Student: The target is a rhodanese-like domain-containing protein from Haloferula, possibly just one domain of it, and the binder is an antibody Fv.

Target sequence: MPADKLPDPASGFELSVKDVEALAPAIASGELCLVDCREQDEWDFNRITGATLVPLSSFAEAAEQVVNANKPTIVYCHHGIRSMRAASWLRSRGLEQSWSMRGGIDAWSDQIDSAVPKY

Starting design: VH: EVQLVQSGAEVKKPGASVKVSCKASGYVFILFSMYWVRQAPGQGLEWIGEINPLNGETNFNEKFKSRATLTVDTSTSTAYLELSSLRSEDTAVYYCAREVPLQYWGQGTLVTVSS VL: DIQMTQSPSSLSASVGDRVTITCKASQNIRRFLAWFQQKPGKAPKGLIRSATYLESGVPSRFSGSGSGTDFTLTISSLQPEDFATYYCQQSHETPLTFGQGTKVEIK

Structure prediction before any mutation:
Amino acid sequence: MPADKLPDPASGFELSVKDVEALAPAIASGELCLVDCREQDEWDFNRITGATLVPLSSFAEAAEQVVNANKPTIVYCHHGIRSMRAASWLRSRGLEQSWSMRGGIDAWSDQIDSAVPKY
Amino acid sequence: EVQLVQSGAEVKKPGASVKVSCKASGYVFILFSMYWVRQAPGQGLEWIGEINPLNGETNFNEKFKSRATLTVDTSTSTAYLELSSLRSEDTAVYYCAREVPLQYWGQGTLVTVSS
Amino acid sequence: DIQMTQSPSSLSASVGDRVTITCKASQNIRRFLAWFQQKPGKAPKGLIRSATYLESGVPSRFSGSGSGTDFTLTISSLQPEDFATYYCQQSHETPLTFGQGTKVEIK
């Protein structure tokens, strides 16, 4: 899915793991940002290819770079709870094209890439 | 600097209610769930529940579910625990704590329930 | 509910001693285990998360190990400021639960 096929932000805050999988070329090209908002220890265990770690514990500081880049941004965490908060906050900072990946890396492991271990 | 500042000590009679506040500063309030934990005198730590400040969703220890209410006021970055139908065994220090990392705890609020 | 059992309930030790505290979960909690330190009249302070990950600002003499059901907190060389009560806590599922605590006292 090319980045220009992203849904209207007003229609919701979430993308499915299938939607994010389809956006892999745009993530790889840098047209979209894929952000992991988990903590370093979770990142050390697993991650989604192409993601950048921006830990929730330091999100207000580190996410300034994400906001300033002003690119469509997809945030994920373990189950999609933390990333909903992160995406909502990014929109409040002016990054309207911010979404949370529904089900997080747990759903990604189940539905997209079984080589990503569950925890 | 992250700070969680709680309301002052309370003395209550059995059957009353108490509402403890926890004012957060130094971080973006909606990014983190708030936990509530209590500690009876000379006892260990007991988790009461948590609240997601984005949407108000809560999870409770079943022990408290019928008597505890968790709320937030995002405009003041304040979380609240209300515990009703108090009994003497509810005498404890009540703490708020931020979920990530759990280094950030309020100073505690002593609630004493006595007849 | 997942029960967390600490051993010992208390111990006496001297400055410089190696101290080991264990925590056992009633079911597999993988590595979702944290350790806290609490001094009298104070709120708990986080030491370790994810069984082994040292929190920022915590001295390197503290370490954690284990996964599944059996976990250990080790203080490699006890210091005067380490006399406190230590708690483990699981975050694998709600309700979050704590061990009963281990009091470390000066001998």

What is the site like?

Tutor: It is largely helical. The target offers an acidic stretch including Glu39, Asp41 and Asp44, nonpolar surfaces at Phe45, Leu56, Trp89 and Tyr119, and a positive charge at Arg85. Numbering is sequential along each chain and follows no antibody scheme. All structures and outcomes here come from computation rather than measurement.

Student: Suppose VH p.Glu99Thr is introduced in the first round. What happens to binding?

Tutor: It probably weakens greatly. In the starting design, this CDR-H3 glutamate forms a salt bridge with target Arg85. Threonine is shorter and uncharged, and the model finds no reliable placement for the variant, which suggests that the charge pair matters. The starting design remains the incumbent, our best so far.

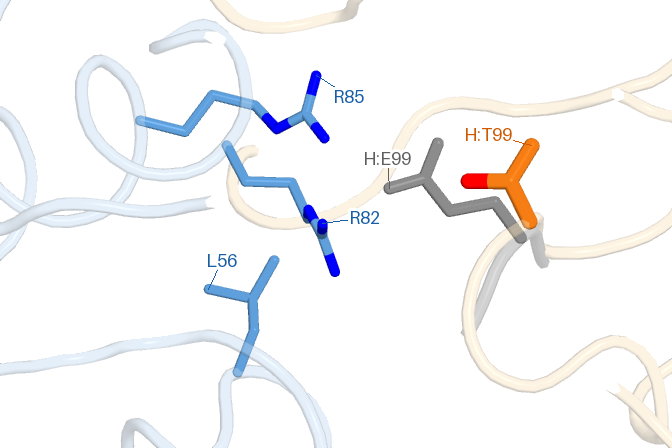
VH p.Glu99Thr, with the old side chain gray, the new one orange, and target Leu56, Arg82 and Arg85 blue. In every panel, a dashed line is a polar contact in that particular model; a bond that most other predictions lack is treated as absent in the text.

Student: Does VL p.Ser50Arg improve binding?

Tutor: No, it is predicted to be roughly neutral. The CDR-L2 serine hydrogen-bonds to target Asp41. Arginine makes a salt bridge there and reaches target Glu42 and Tyr119, but VL Arg31 loses contact with target Phe45. Gain and loss may cancel, and the incumbent stays.

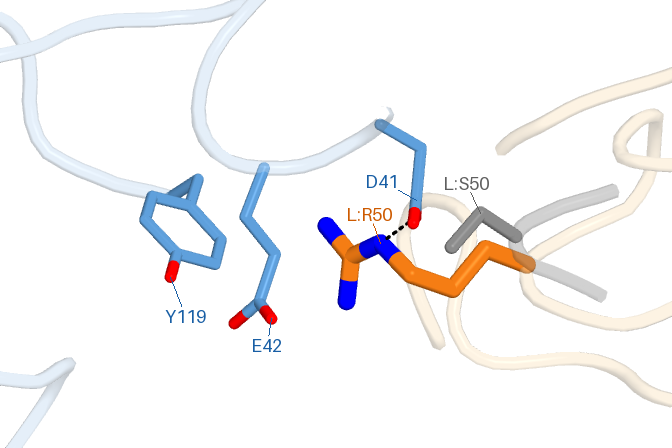
VL p.Ser50Arg beside target Asp41, Glu42 and Tyr119.

Student: Does VH p.Asn52Thr impair binding?

Tutor: Yes, predicted binding is severely impaired. The CDR-H2 asparagine rests against target Arg85, whereas threonine yields no trustworthy complex. Its shorter, branched side chain may fit poorly beside that arginine, so asparagine is kept.

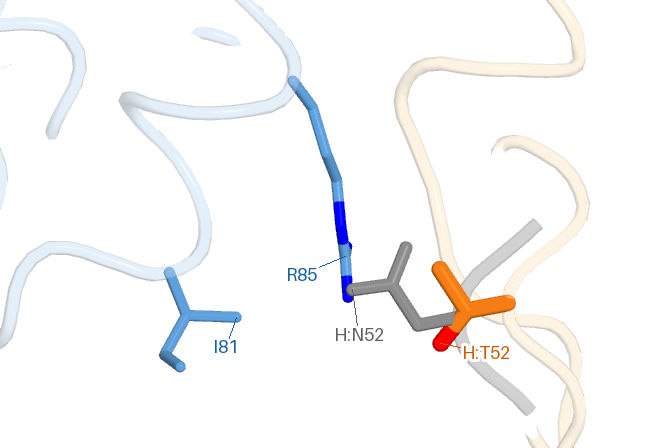
VH p.Asn52Thr with target Ile81 and Arg85.

Student: What is the expected outcome of VH p.Val100Arg?

Tutor: Probably much diminished binding. Valine in CDR-H3 lies against target Glu39. An opposite charge might seem attractive there, but with arginine the binding arrangement becomes uncertain. The long side chain may lack room.

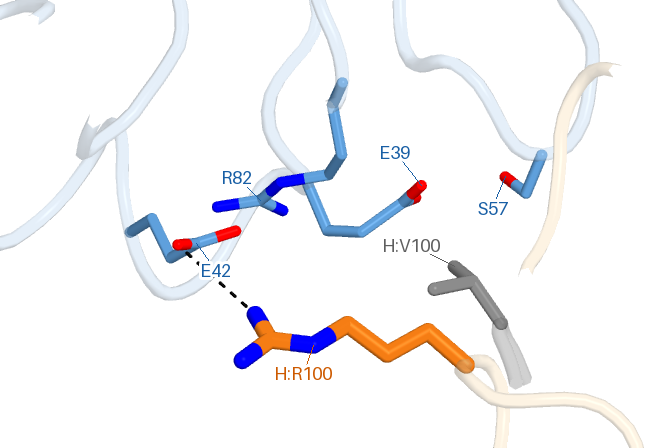
VH p.Val100Arg among target Glu39, Glu42, Ser57 and Arg82.

Student: Suppose VH p.Val100Lys goes in instead. What happens?

Tutor: Binding likely weakens sharply again. Valine's contact with target Glu39 gives way to a complex that cannot be modelled with confidence. Both results suggest that this spot suits a compact nonpolar group better than a long cation. Valine stays.

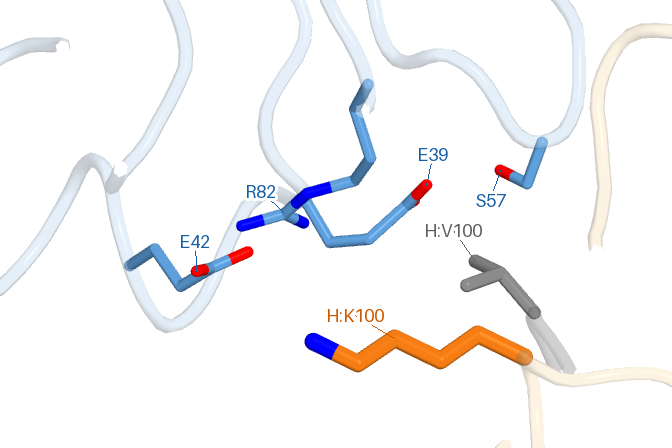
VH p.Val100Lys among target Glu39, Glu42, Ser57 and Arg82.

Student: Does VL p.Phe32Val improve binding?

Tutor: Yes, the predicted gain is large, and this becomes the incumbent. The CDR-L1 phenylalanine leans on target Tyr119, while valine has no consistent target contact at this stage. Nearby, VL Arg30 gains contact with target Lys118. Removing the bulky ring may let the loop settle more favorably.

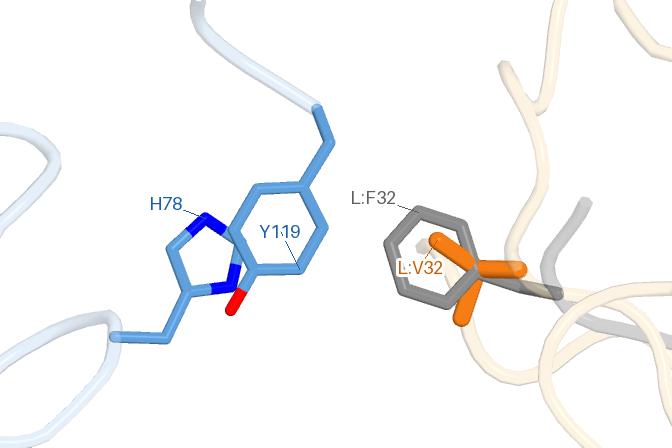
VL p.Phe32Val with target His78 and Tyr119.

Student: Does VH p.Ser33Ala impair binding?

Tutor: No, it improves predicted binding and joins the incumbent. The CDR-H1 serine hydrogen-bonds to target Arg85, which alanine only grazes. Losing a bond does not itself explain a gain, though removing the hydroxyl may leave that arginine better placed for other partners.

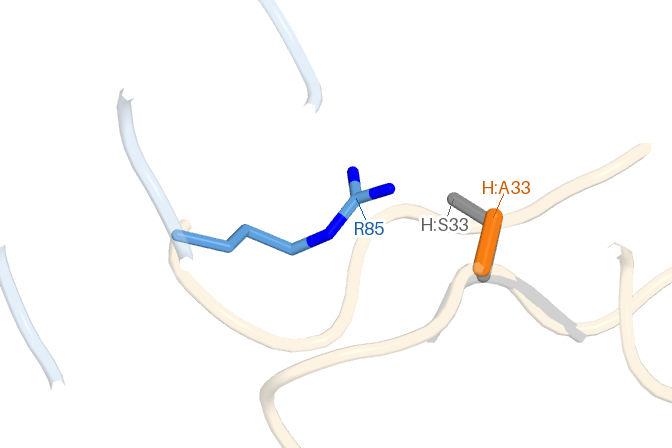
VH p.Ser33Ala beside target Arg85.

Student: What is the expected outcome of VL p.Ser50Thr?

Tutor: Probably diminished binding, so serine stays. In the incumbent, serine both hydrogen-bonds to target Asp41 and nestles against it, while threonine keeps only the bond. Since arginine is tolerated in an earlier round, branching near the backbone is a likelier problem than size alone.

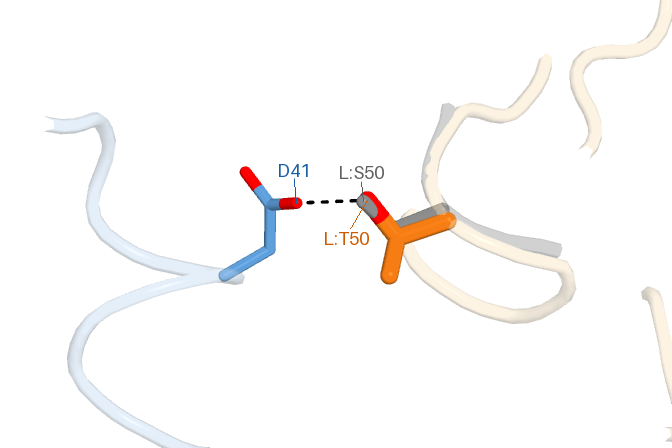
VL p.Ser50Thr beside target Asp41.

Student: Suppose the binder carries VL p.Arg49Glu. How does binding respond?

Tutor: It probably weakens. This framework arginine forms a salt bridge with target Asp41, which glutamate hardly contacts. VH Val100 gains contacts with target Leu56 and Ser57, but these apparently cannot offset placing like charges together. The arginine is retained.

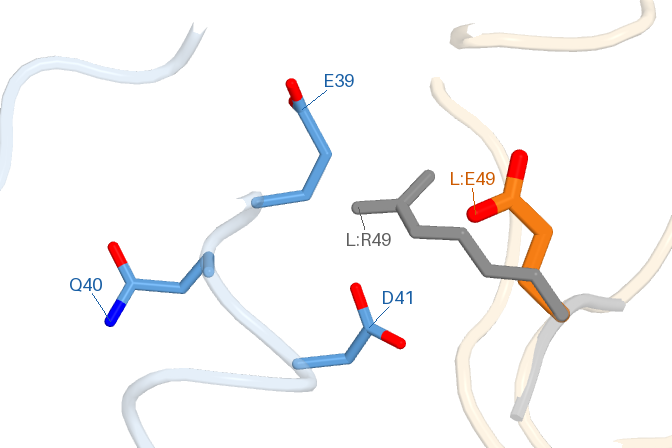
VL p.Arg49Glu with target Glu39, Gln40 and Asp41.

Student: Does VH p.Val28Leu improve binding?

Tutor: No, it makes modelled binding far worse and is dropped. Valine in CDR-H1 touches target Trp89. Leucine keeps that contact and adds target Ala60, but the antibody shifts on the target. The extra bulk may disturb the wider fit.

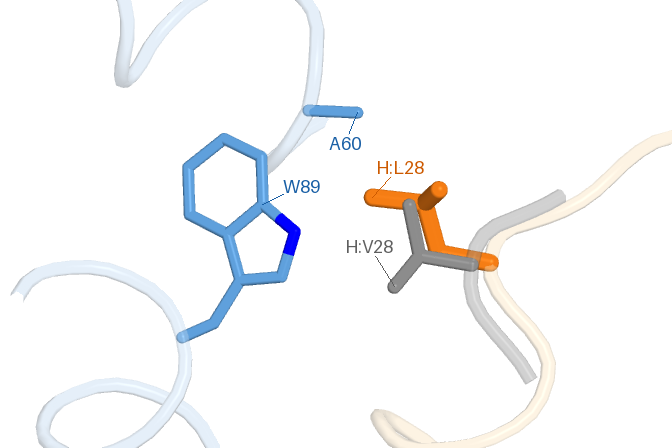
VH p.Val28Leu near target Ala60 and Trp89.

Student: Does VH p.Ala33Gln impair binding?

Tutor: Yes, a large loss is predicted. Both side chains only brush target Arg85, but with glutamine, VH Asn52 loses the hydrogen bond it makes to that arginine in the incumbent. Alanine stays, and its lead over both serine and glutamine suggests that a small nonpolar residue suits this position.

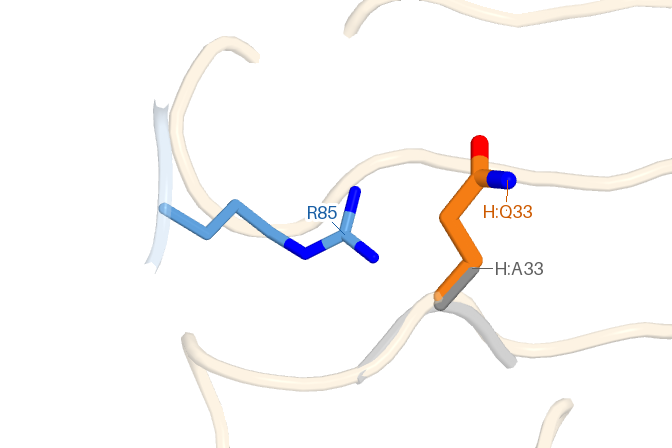
VH p.Ala33Gln beside target Arg85.

Student: What should we expect from VH p.Asn52Trp?

Tutor: Probably far weaker binding. Asparagine lies against target Arg85 and hydrogen-bonds to it, while tryptophan leaves no dependable bound structure. Together with the threonine result, this suggests a need for the amide's particular shape and reach. The incumbent holds.

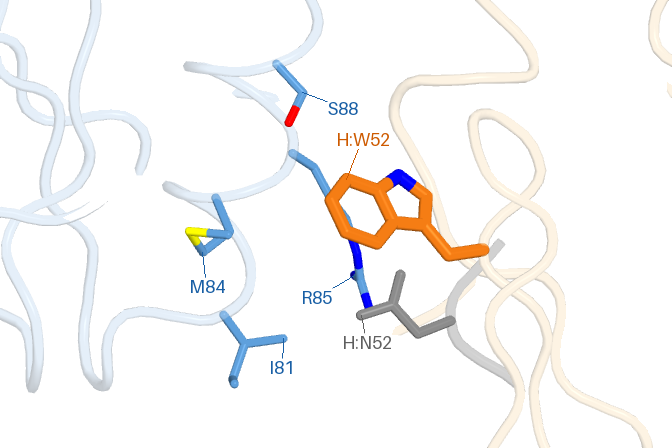
VH p.Asn52Trp among target Ile81, Met84, Arg85 and Ser88.

Student: Suppose VL p.Arg31Trp is introduced. What happens to binding?

Tutor: Probably little change at all. The CDR-L1 arginine touches target Phe45 and hydrogen-bonds to the backbone of target Asp41. Tryptophan gives up the bond and lies against target Glu42, Phe45 and Tyr119. The trade seems even, and it is not carried forward.

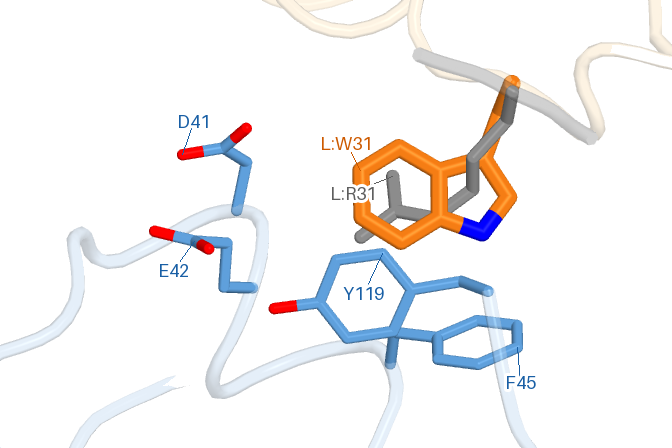
VL p.Arg31Trp with target Asp41, Glu42, Phe45 and Tyr119.

Student: Does VL p.Arg31Ile improve binding?

Tutor: Yes, according to the prediction, and it enters the incumbent. Isoleucine also gives up the bond to target Asp41, keeping contact with target Phe45 and adding Tyr119. Tryptophan reaches both rings too, so the advantage may come from a more compact hydrophobic fit.

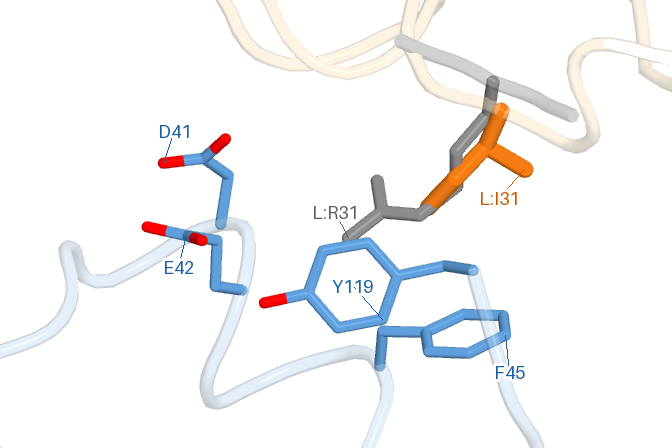
VL p.Arg31Ile with target Asp41, Glu42, Phe45 and Tyr119.

Student: Does VL p.Tyr53Arg impair binding?

Tutor: Yes, computed binding suffers badly, so tyrosine stays. This CDR-L2 residue rests on target Gln40 and Asp41. Arginine loses the Gln40 contact but forms a salt bridge with target Asp44, while VL Arg49 gains one with target Glu42 and touches Glu39. These contacts do not readily explain the loss. Perhaps the new charge pairs, which must compete with water, cannot replace the ring's packing.

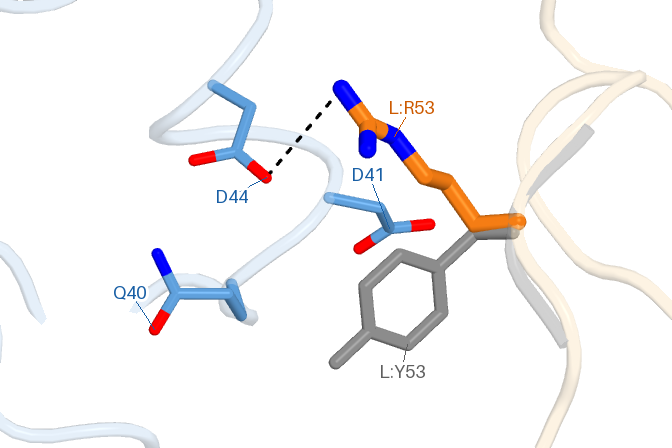
VL p.Tyr53Arg near target Gln40, Asp41 and Asp44.

Student: What is the expected outcome of VH p.Ile30Leu?

Tutor: Probably unchanged binding. The CDR-H1 isoleucine sits against target Trp89. Leucine loses that contact and only skims target Arg85, while VH Val100 picks up target Leu56, which may compensate. The incumbent keeps isoleucine.

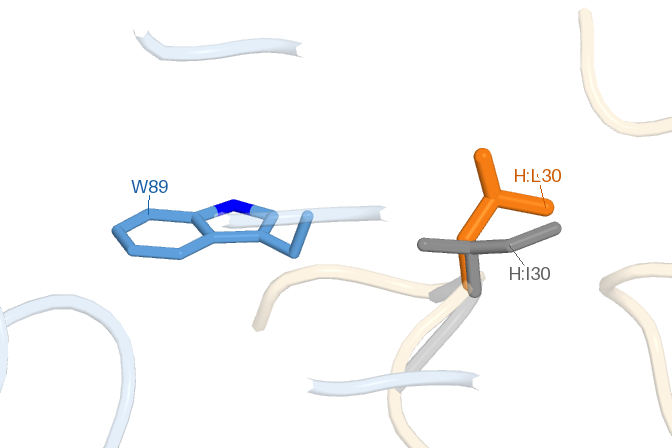
VH p.Ile30Leu beside target Trp89.

Student: Suppose the substitution is VH p.Leu31Tyr. What happens to binding?

Tutor: It likely weakens a great deal. This CDR-H1 leucine contacts target Leu56 and Trp89, and its backbone hydrogen-bonds to target Arg85. With tyrosine, no convincing arrangement emerges, possibly because the longer, rigid side chain cannot fit. Leucine is kept.

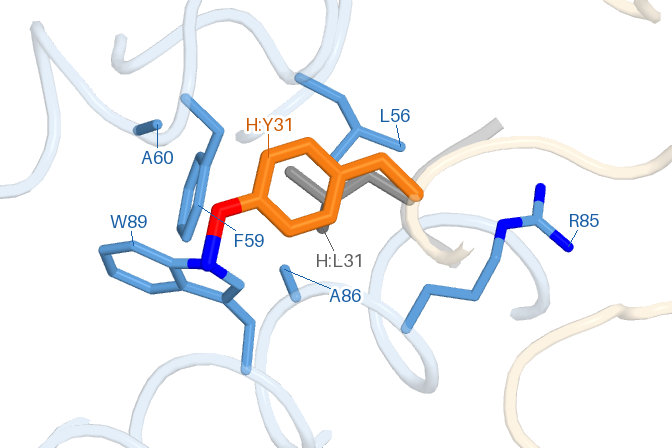
VH p.Leu31Tyr among target Leu56, Phe59, Ala60, Arg85, Ala86 and Trp89.

Student: Which design is best overall?

Tutor: The one carrying VH p.Ser33Ala and VL p.Arg31Ile/p.Phe32Val. Its predicted binding is far better than the starting design's, and its interface is modelled confidently. In this complex, VL Val32 does contact target Tyr119.

Final design: VH: EVQLVQSGAEVKKPGASVKVSCKASGYVFILFAMYWVRQAPGQGLEWIGEINPLNGETNFNEKFKSRATLTVDTSTSTAYLELSSLRSEDTAVYYCAREVPLQYWGQGTLVTVSS VL: DIQMTQSPSSLSASVGDRVTITCKASQNIRIVLAWFQQKPGKAPKGLIRSATYLESGVPSRFSGSGSGTDFTLTISSLQPEDFATYYCQQSHETPLTFGQGTKVEIK

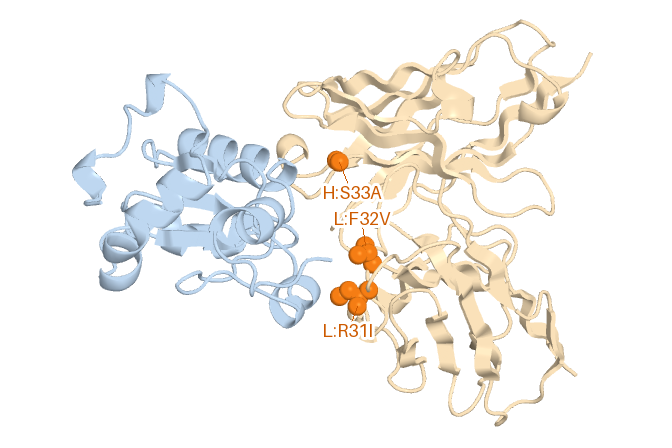
The whole final complex, with the target pale blue, the binder pale orange and the side chains that differ from the start as orange spheres.

Student: What does this target want from a binder?

Tutor: The predictions favor a close fit around target Arg85: an acid at VH 99, asparagine at VH 52, a backbone hydrogen bond from VH 31, and a small alanine at VH 33. They also favor leucine at VH 31 against target Leu56 and Trp89, and valine at VH 28 and VH 100. VH Ile30, Phe32 and Leu54 add packing, though the last two are untested.

Around target Asp41, they favor a positive charge at VL 49, serine at VL 50 and tyrosine at VL 53. By target Phe45 and Tyr119, they prefer compact hydrophobic residues at VL 31 and VL 32.

They disfavor crowding target Arg85, enlarging VH 28 or VH 31, breaking the salt bridges to target Arg85 and Asp41, and putting long cations at VH 100 or VL 53. Despite the target's acidic stretch, none of the substitutions that add positive charge improves predicted binding.